# Reading a Nanobody Interface, One Swap at a Time

## The two sequences and the site

The target is a Tat pathway signal protein from Hyphomicrobiales; the sequence shown may be one domain of it.

Target: MKTLFATTIAVFSILSQVASADDKAPVLSLELNKLAKSESGCLATFMVKNGFEAPLEKVAFEIVLFNGDGLVDRMMVLDFSPLSTGKTRVRQFDLAGADCNSISRVLINDAAACKGASVAATACLESLETNARPDVEFGS

The binder is a nanobody of 116 residues, numbered sequentially along the chain rather than by an antibody scheme.

Starting binder: QVQLVESGGGLVRTGGSLRLSCAASGSDLSGSFFKWYRQAPGLQREWIATIVDTGLTYYASSVEGRFTGSRENEETVYLYLNNLEPEDTAVYYCEVINARTLQSYWGQGTQVTVSS

Here is the predicted structure of the unmutated complex.
């Protein structure tokens, strides 16, 4: 009667460590943090974070303020330059002549500048995330 | 009513320099923005510089380091074009924007031609 030799092949399981790449798209985060009355108008406090993988040498936005009737009140440029890789920065801008209580919307109308190594000129708007702490519509 | 006139265009050799002027006249221009654009034959108009009310200037990457914008006063801005290349050949336009209303006005353009 034939004896079957079972050859046990020891399979050495190499555990492949799958590098957990964080697939989050790079983002530029911009928060309208506070509006406070000032002697010349309205002091706006912003918090900005450079979530790109490169420094931003230039980053500035054309913004449009809308009044309580929803009409255009003024355009201005807010300049956040420069922002090191991963930098969070607080910047304040005096919105001269603006009444804090009458601002209904802050529109990011265009990028006045967007420059960094391997950062496309369109990236500061296309990868922009916005939020507001005050009761004001804020964003693109 | 605001009117703009660009000037200072012309023919220049590769590596040459020009100064463009944009003179605005009419209503109150205080707080206004100026923008420079160009349009090469068969291409879309390209933004190249923004001069804000304080005279601070922002540039497109295609011209930064070679072109310099400046503001003489509320009515007049300049664009200094340096290290010109044939690819800079275009009609250059100026726009003035009322920062309170966003009403904008355009000039007729000034031709810049850069020869090899």
């Amino acid at each position: 009667m034939k004896t079957l030799f079972a050859t046990t092949i020891a399979v050495f399981s190499i555990l492949s460590q799958v590098a957990s790449a964080d697939d989050k798209a790079p983002v530029l985060s911009l928060e309208l943090n506070k509006l406070a009355k000032s002697e010349s108008g309205c002091l706006a406090t912003f918090m900005v974070k450079n979530g790109f993988e490169a420094p931003l040498e230039k980053v500035a936005f054309e913004i449009v303020l809308f009044n309580g009737d929803g009409l255009v009140d003024r355009m201005m440029v807010l300049d956040f330059s420069p922002l090191s890789t991963g930098k969070t920065r607080v910047r304040q801008f005096d919105l001269a002549g603006a009444d804090c209580n009458s601002i209904s919307r802050v529109l990011i109308n265009d990028a006045a500048a967007c420059k960094g190594a391997s950062v496309a000129a369109t990236a500061c708007l296309e990868s922009l995330e916005t939020n507001a702490r005050p009761d004001v519509e804020f964003g693109s | 009513q605001v009117q703009l006139v660009e000037s200072g265009g012309g023919l220049v050799r590769t590596g040459g320099s020009l100064r463009l002027s944009c003179a605005a006249s009419g209503s109150d221009l205080s707080g206004s923005f100026f923008k420079w654009y160009r349009q090469a034959p068969g291409l879309q108009r390209e933004w190249i510089a923004t001069i804000v009310d304080t005279g601070l200037t922002y540039y497109a990457s295609s011209v930064e380091g070679r072109f310099t914008g400046s503001r003489e006063n509320e009515e007049t801005v300049y664009l200094y074009l340096n290290n010109l290349e044939p690819e800079d050949t275009a009609v250059y336009y100026c726009e003035v924007i009322n920062a309170r209303t966003l009403q904008s006005y355009w000039g007729q353009g000034t031709q810049v031609t850069v020869s090899s």

The site lies mostly on target strands: Lys58, Ala60 and Glu62; the run from Asp73 to Val77; Asp79; and Ala112, Ala113 and Lys115. Val72 adds a loop contact.

In the starting model, the binder's first loop places Phe33 on the target's Met75, Met76 and Val77, and Lys35 in a salt bridge with Glu62. From the second loop, Val52 packs on Val77, while Tyr58 covers Ala60, Val77, Asp79, Ala112 and Ala113 and hydrogen-bonds to Asp79. Framework Glu64 pairs with Lys115. In the third loop, Ala99 shares a backbone hydrogen bond with Met75, Arg100 forms a salt bridge with Asp73, and Leu102 packs on Val64, Val72 and Met75.

Nothing here was measured in a lab: the structures are computed, and each effect is called from a structure prediction model's own confidence in the interface. Whether any of these designs really binds is unknown.

Each step tests one or more swaps on the incumbent, the best design so far.

## The third loop and the second

### Step 1

Problem: Three swaps arrive together: leucine 56 to valine in the second loop, and arginine 100 to leucine and leucine 102 to methionine in the third. Say what they do to the predicted interaction with the target.

Solution: They loosen it greatly, by prediction, so the incumbent stays. Before, Arg100 pairs with the target's Asp73, though it also sits near the like-charged Arg74; Leu102 packs on Val64, Val72 and Met75; Leu56 only grazes Asp79. Afterwards the model finds no placement it trusts, so no new contacts can be read. Three swaps moved at once, and none can be singled out yet.

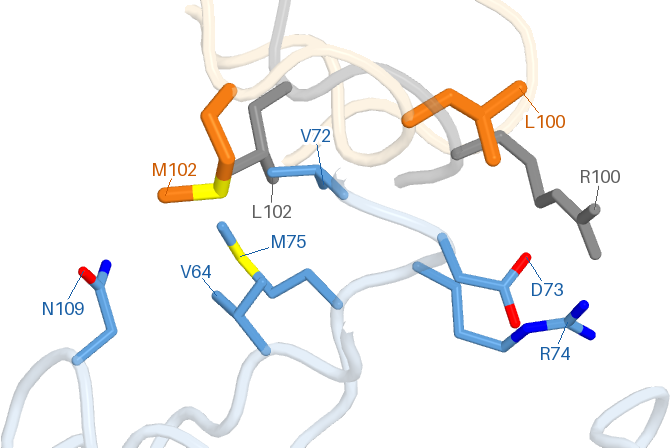
The swaps leucine 102 to methionine and arginine 100 to leucine, near target residues Val64, Val72, Asp73, Arg74, Met75 and Asn109; old side chains are gray, new ones orange and the target's residues blue. Dashes in these pictures mark polar contacts in a single prediction; the discussion ignores those that don't recur across predictions.

### Step 2

Problem: Now arginine 100 to leucine is tried alone. Is predicted binding to the target worse or better?

Solution: Much worse, according to the model, and the incumbent stays. Arg100 gives the target's Asp73 both a salt bridge and a hydrogen bond to its backbone. Leucine has no charge and can offer neither, which probably contributes. The predicted complex again loses its definition, so this swap is enough by itself to undo the starting design.

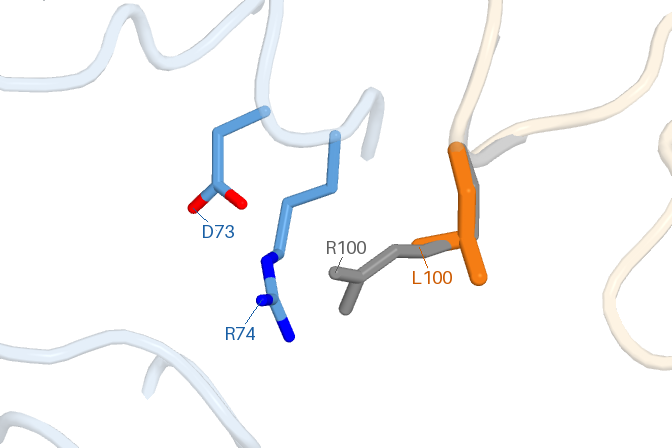
Arginine 100 to leucine, with target residues Asp73 and Arg74.

### Step 3

Problem: In the second loop, valine 52 to threonine is the only swap. With respect to the target, is this variant predicted to bind more tightly than the incumbent?

Solution: Yes, tighter binding is predicted, and threonine 52 is carried forward. The contacts don't say why: valine packs on the target's Val77 before, and threonine packs on the same residue after. Threonine is more polar and similar in size, so the position evidently tolerates a hydroxyl group.

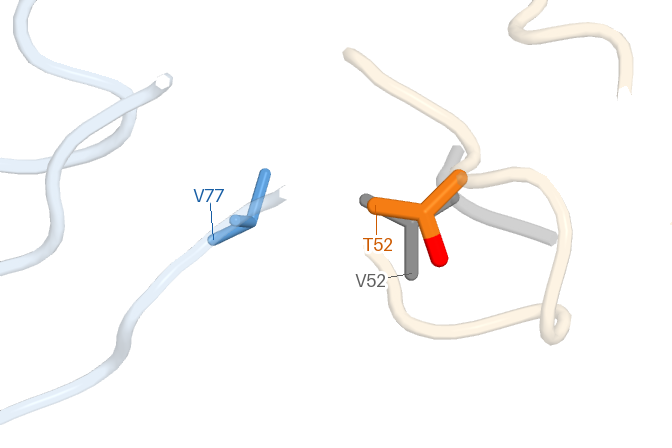
Valine 52 to threonine, with target residue Val77.

### Step 4

Problem: Arginine 100 to leucine returns, this time beside threonine 52. Is the variant predicted to be worse at binding than the incumbent?

Solution: Yes, far worse, and the incumbent stays. The same salt bridge to the target's Asp73 is given up, and once more no trustworthy placement emerges. Threonine 52 does not make up for the missing charge.

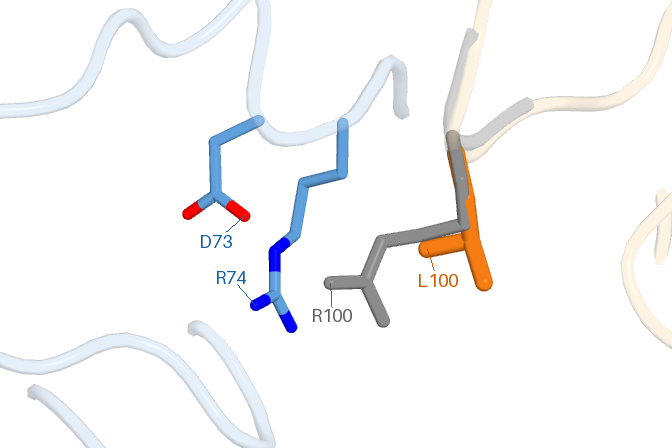
Arginine 100 to leucine, with target residues Asp73 and Arg74.

## All three loops against the strands

### Step 5

Problem: One swap falls in each loop: aspartate 28 to threonine, threonine 54 to serine, and alanine 99 to serine. When comparing with the incumbent, could you kindly tell me if predicted binding to the target has improved?

Solution: Yes, it is predicted to improve, and all three swaps are kept. Residues 28 and 54 have no steady contact with the target before or after. Residue 99 keeps its backbone hydrogen bond with the target's Met75, and the binder's unchanged Tyr58 gains packing on Ala113. These small differences don't reveal which swap helps.

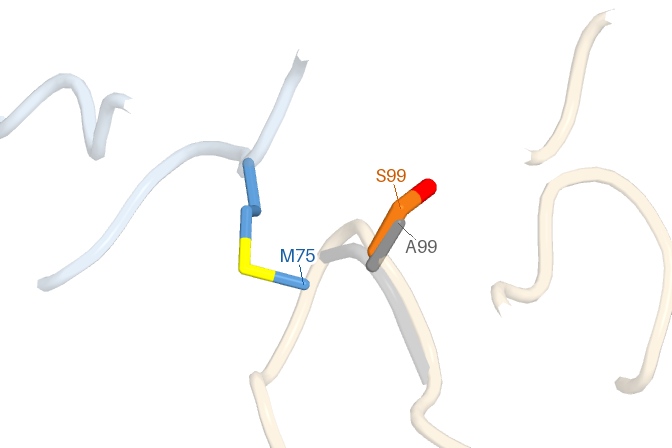
Alanine 99 to serine, with target residue Met75.

### Step 6

Problem: The third loop takes asparagine 98 to valine, arginine 100 to leucine, and threonine 101 to arginine. Say what this trio does to the predicted interaction.

Solution: It loosens the interaction greatly in the model, so the incumbent stays. The complex keeps a readable shape this time. Arg101 gains a backbone hydrogen bond with the target's Asp73, and Ser99 gains one to the backbone of Met75. But Leu100 merely brushes Asp73 and Arg74, where arginine had a salt bridge. That lost charge pairing is a likely part of the cost; residue 98 has no steady contact either way.

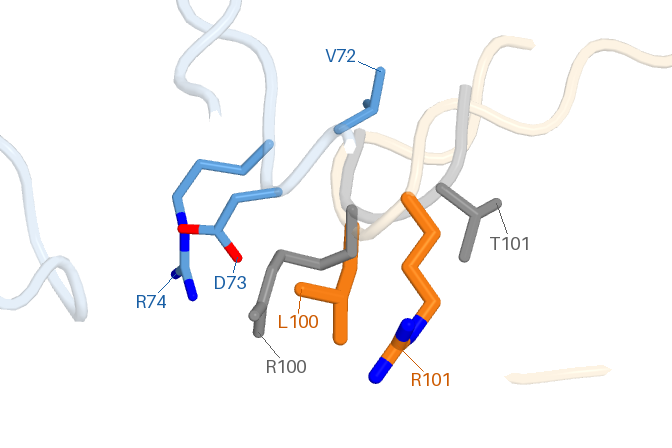
Arginine 100 to leucine and threonine 101 to arginine, with target residues Val72, Asp73 and Arg74.

### Step 7

Problem: Aspartate 53 to serine and tyrosine 58 to phenylalanine change the second loop, and leucine 102 to valine the third. Is predicted binding to the target worse or better?

Solution: Much worse, by prediction, and the incumbent stays. Residue 53 has no steady contact, and Val102 packs on the same target residues as leucine did. The visible change is at 58: phenylalanine keeps Ala60, Val77, Ala112 and Ala113 but loses Asp79. Phenylalanine lacks tyrosine's hydroxyl, so the missing hydrogen bond may matter, though the three swaps were never separated.

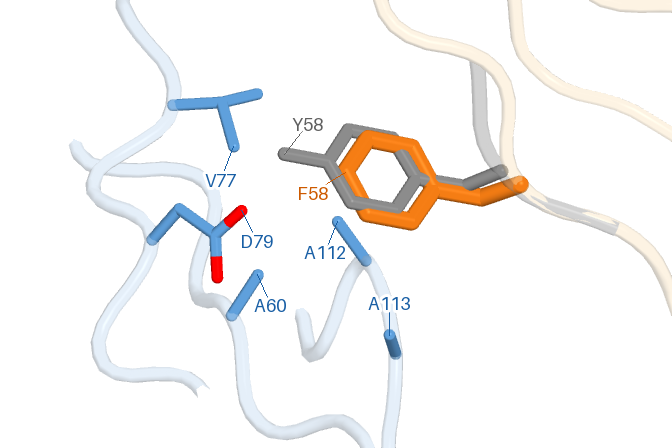
Tyrosine 58 to phenylalanine, with target residues Ala60, Val77, Asp79, Ala112 and Ala113.

### Step 8

Problem: Asparagine 98 to valine and arginine 100 to leucine come back, now with leucine 102 to alanine. With respect to the target, is this variant predicted to bind more tightly than the incumbent?

Solution: Yes, tighter binding is predicted, and all three swaps are carried forward. Leu100 still only brushes the target's Asp73 and Arg74, and Ala102 trades its old contacts for Arg74. Elsewhere Phe33 reaches Glu62, Leu56 packs on Asp79, and Tyr58 gains Lys58 while losing Val77. Perhaps the smaller alanine lets the loop accept leucine 100, but this step alone cannot show it.

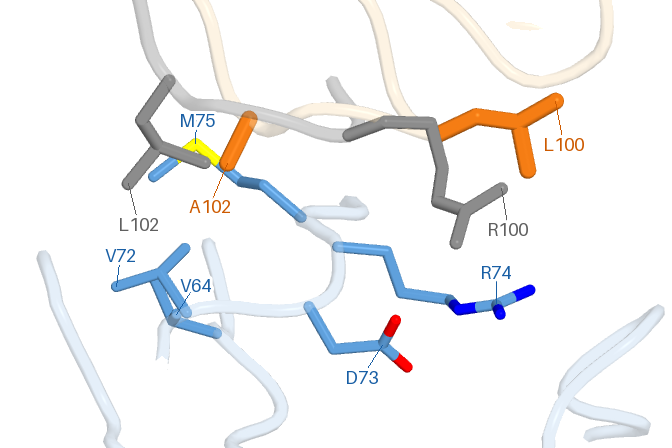
Leucine 102 to alanine and arginine 100 to leucine, with target residues Val64, Val72, Asp73, Arg74 and Met75.

## Around Glu62 and Asp73

### Step 9

Problem: In the first loop, lysine 35 to tyrosine is tried alone. Is the variant predicted to be worse at binding than the incumbent?

Solution: Yes, far worse, and the incumbent stays. Lys35 holds a salt bridge with the target's Glu62. Tyrosine carries no positive charge to replace it, the probable reason the model loses confidence in the whole arrangement.

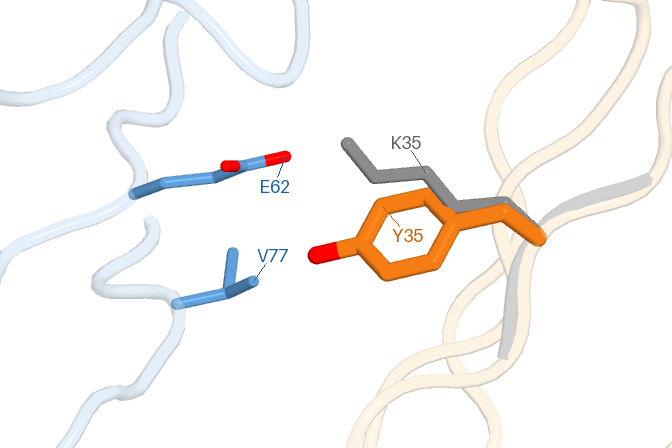
Lysine 35 to tyrosine, the variant laid onto the earlier design's pose, with target residues Glu62 and Val77.

### Step 10

Problem: Threonine 101 to arginine is tried alone in the third loop. When comparing with the incumbent, could you kindly tell me if predicted binding has improved?

Solution: Yes, the model expects better binding, and arginine 101 is carried forward. Thr101 only grazes the target's Asp73; Arg101 shares a backbone hydrogen bond with it, a plausible source of the gain. Ala102 also moves its packing from Arg74 to Met75. This design differs from the step 6 variant only in having alanine, not leucine, at 102, so in this setting the smaller residue is clearly favored.

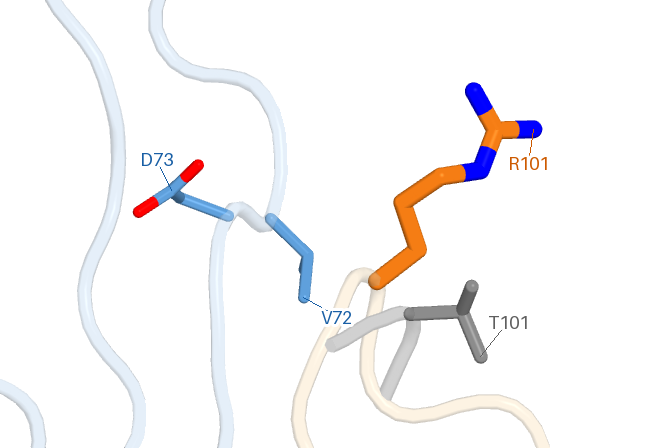
Threonine 101 to arginine, with target residues Val72 and Asp73.

## Tyrosine 58 and its neighbors in the third loop

### Step 11

Problem: Tyrosine 58 to phenylalanine, serine 99 to threonine, and alanine 102 to glutamate are swapped together. Say what they do to the predicted interaction.

Solution: They loosen it greatly, by prediction, and the incumbent stays. Tyr58 covers the target's Lys58, Ala60, Asp79, Ala112 and Ala113 and bonds to Asp79; Ser99 bonds to Met75; Ala102 packs on Met75. No dependable complex remains afterwards. Putting a charged glutamate against the nonpolar Met75 is one likely problem, but the swaps cannot be untangled.

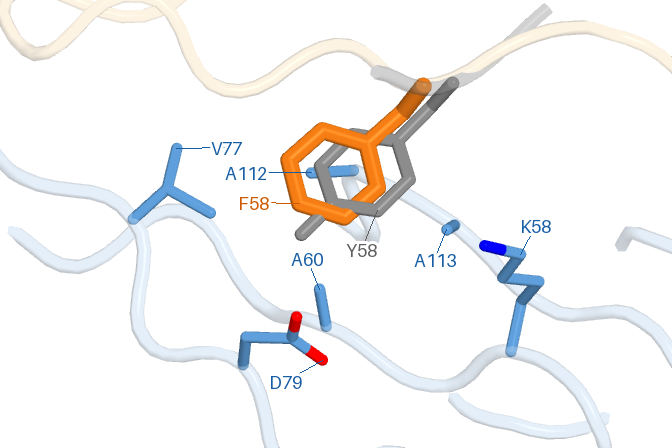
Tyrosine 58 to phenylalanine, with target residues Lys58, Ala60, Val77, Asp79, Ala112 and Ala113.

### Step 12

Problem: Phenylalanine 33 to serine, tyrosine 58 to glycine, and leucine 100 to phenylalanine span all three loops. Is predicted binding to the target worse or better?

Solution: Much worse in the model, and the incumbent stays. Phe33 packs on the target's Glu62, Met75, Met76 and Val77, and Tyr58 covers its five residues. Serine and glycine are far smaller, so much of that packing is probably lost, although the model offers no reliable pose to confirm it. Leu100 had only a light touch to lose.

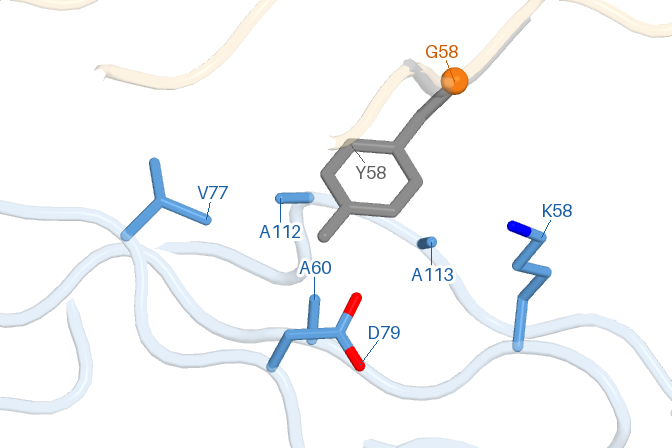
Tyrosine 58 to glycine, the variant laid onto the earlier design's pose, with target residues Lys58, Ala60, Val77, Asp79, Ala112 and Ala113.

### Step 13

Problem: Leucine 56 to glutamate joins serine 99 to phenylalanine and arginine 101 to lysine. With respect to the target, is this variant predicted to bind more tightly than the incumbent?

Solution: No, predicted binding is far weaker, and the incumbent stays. Leu56 packs on the target's Asp79, so glutamate would bring a second negative charge there, which may hurt. Ser99's bonds to Met75 and Arg101's to Asp73 can no longer be traced, because the model settles on no clear pose. The share of each swap is unknown.

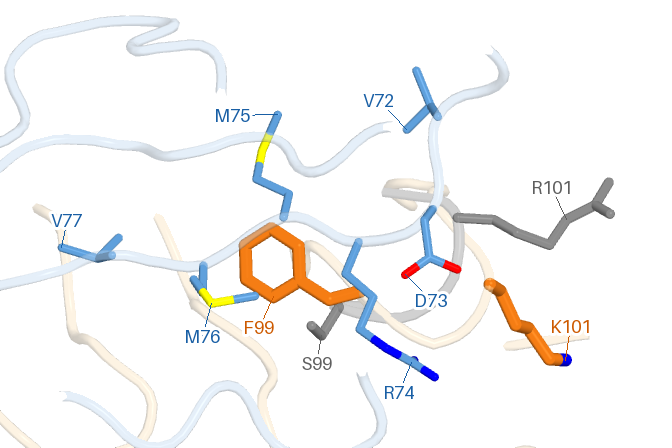
Serine 99 to phenylalanine and arginine 101 to lysine, the variant laid onto the earlier design's pose, with target residues Val72, Asp73, Arg74, Met75, Met76 and Val77.

### Step 14

Problem: Arginine 101 to tyrosine is tried alone. Is the variant predicted to be worse at binding than the incumbent?

Solution: No, the two are predicted to be comparable, and the incumbent, with arginine, stays. Tyr101 keeps the backbone hydrogen bond with the target's Asp73, and Leu100 gains packing on Arg74. Since tyrosine is uncharged, a positive charge at 101 seems unnecessary here.

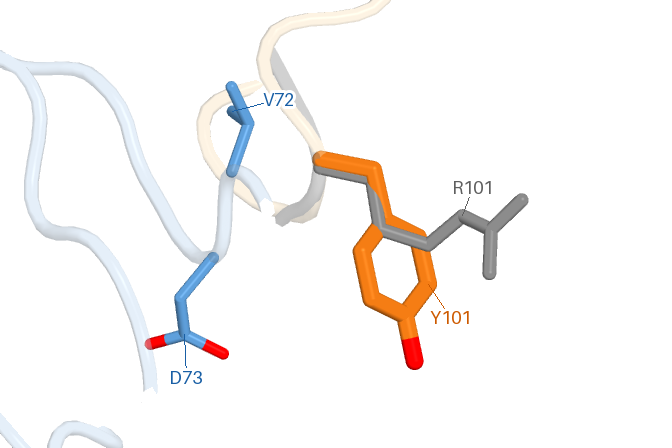
Arginine 101 to tyrosine, with target residues Val72 and Asp73.

### Step 15

Problem: Tyrosine 58 to arginine, leucine 100 to valine, and arginine 101 to serine come together. When comparing with the incumbent, could you kindly tell me if predicted binding has improved?

Solution: No, it is predicted to decline sharply, and the incumbent stays. The binder shifts on the target. Arg58 finds a salt bridge with Asp110 and contacts Ala111, Ala112 and Ala113, but gives up Lys58, Ala60 and Asp79. Ser101 loses the backbone hydrogen bond with Asp73, and the unchanged Glu64 loses Lys115. The new salt bridge apparently doesn't repay these losses, though no single swap can be blamed.

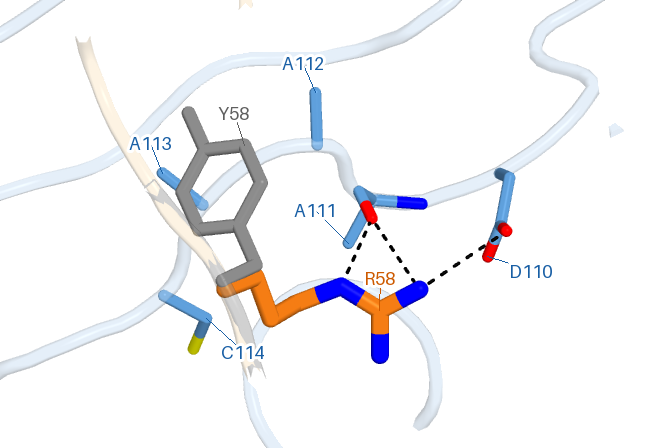
Tyrosine 58 to arginine, the old binder laid onto the new pose, with target residues Asp110, Ala111, Ala112, Ala113 and Cys114.

## The whole interface

The best design is the one reached at step 10, predicted to be far better than the start.

Final binder: QVQLVESGGGLVRTGGSLRLSCAASGSTLSGSFFKWYRQAPGLQREWIATITDSGLTYYASSVEGRFTGSRENEETVYLYLNNLEPEDTAVYYCEVIVSLRAQSYWGQGTQVTVSS

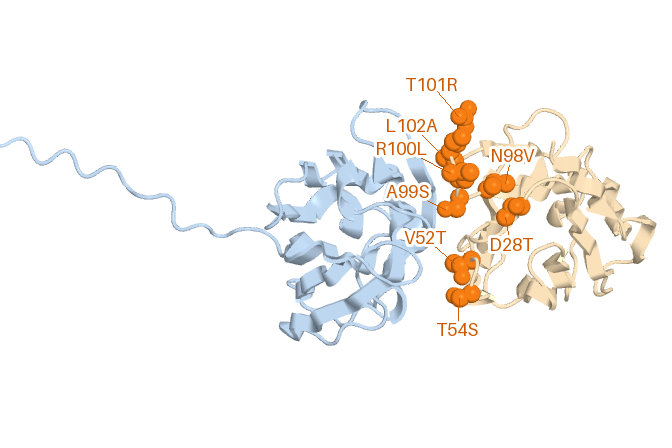
The whole final complex, target pale blue and binder pale orange, with the side chains that differ from the start as orange spheres.

What does this target want from a binder? The predictions favor a positive charge at 35, facing the target's Glu62; its removal was tested alone and cost a great deal. They favor tyrosine at 58, where an aromatic ring and a hydroxyl serve the patch from Lys58 to Ala113. Phenylalanine, glycine and arginine all came with large losses there, but always in company. Phenylalanine 33 fits the nonpolar Met75 to Val77 stretch, with the same caution about its one grouped test.

In the third loop, the predictions favor serine at 99 and a residue at 101 that keeps the backbone bond to Asp73; arginine and tyrosine do so equally well. Positions 100 and 102 should be chosen together. Beside leucine 102, arginine 100 is worth keeping for Asp73; leucine 100 does well in the design with alanine 102 and valine 98. Glutamate at 56 or 102 is best avoided, though each was tried only in a group.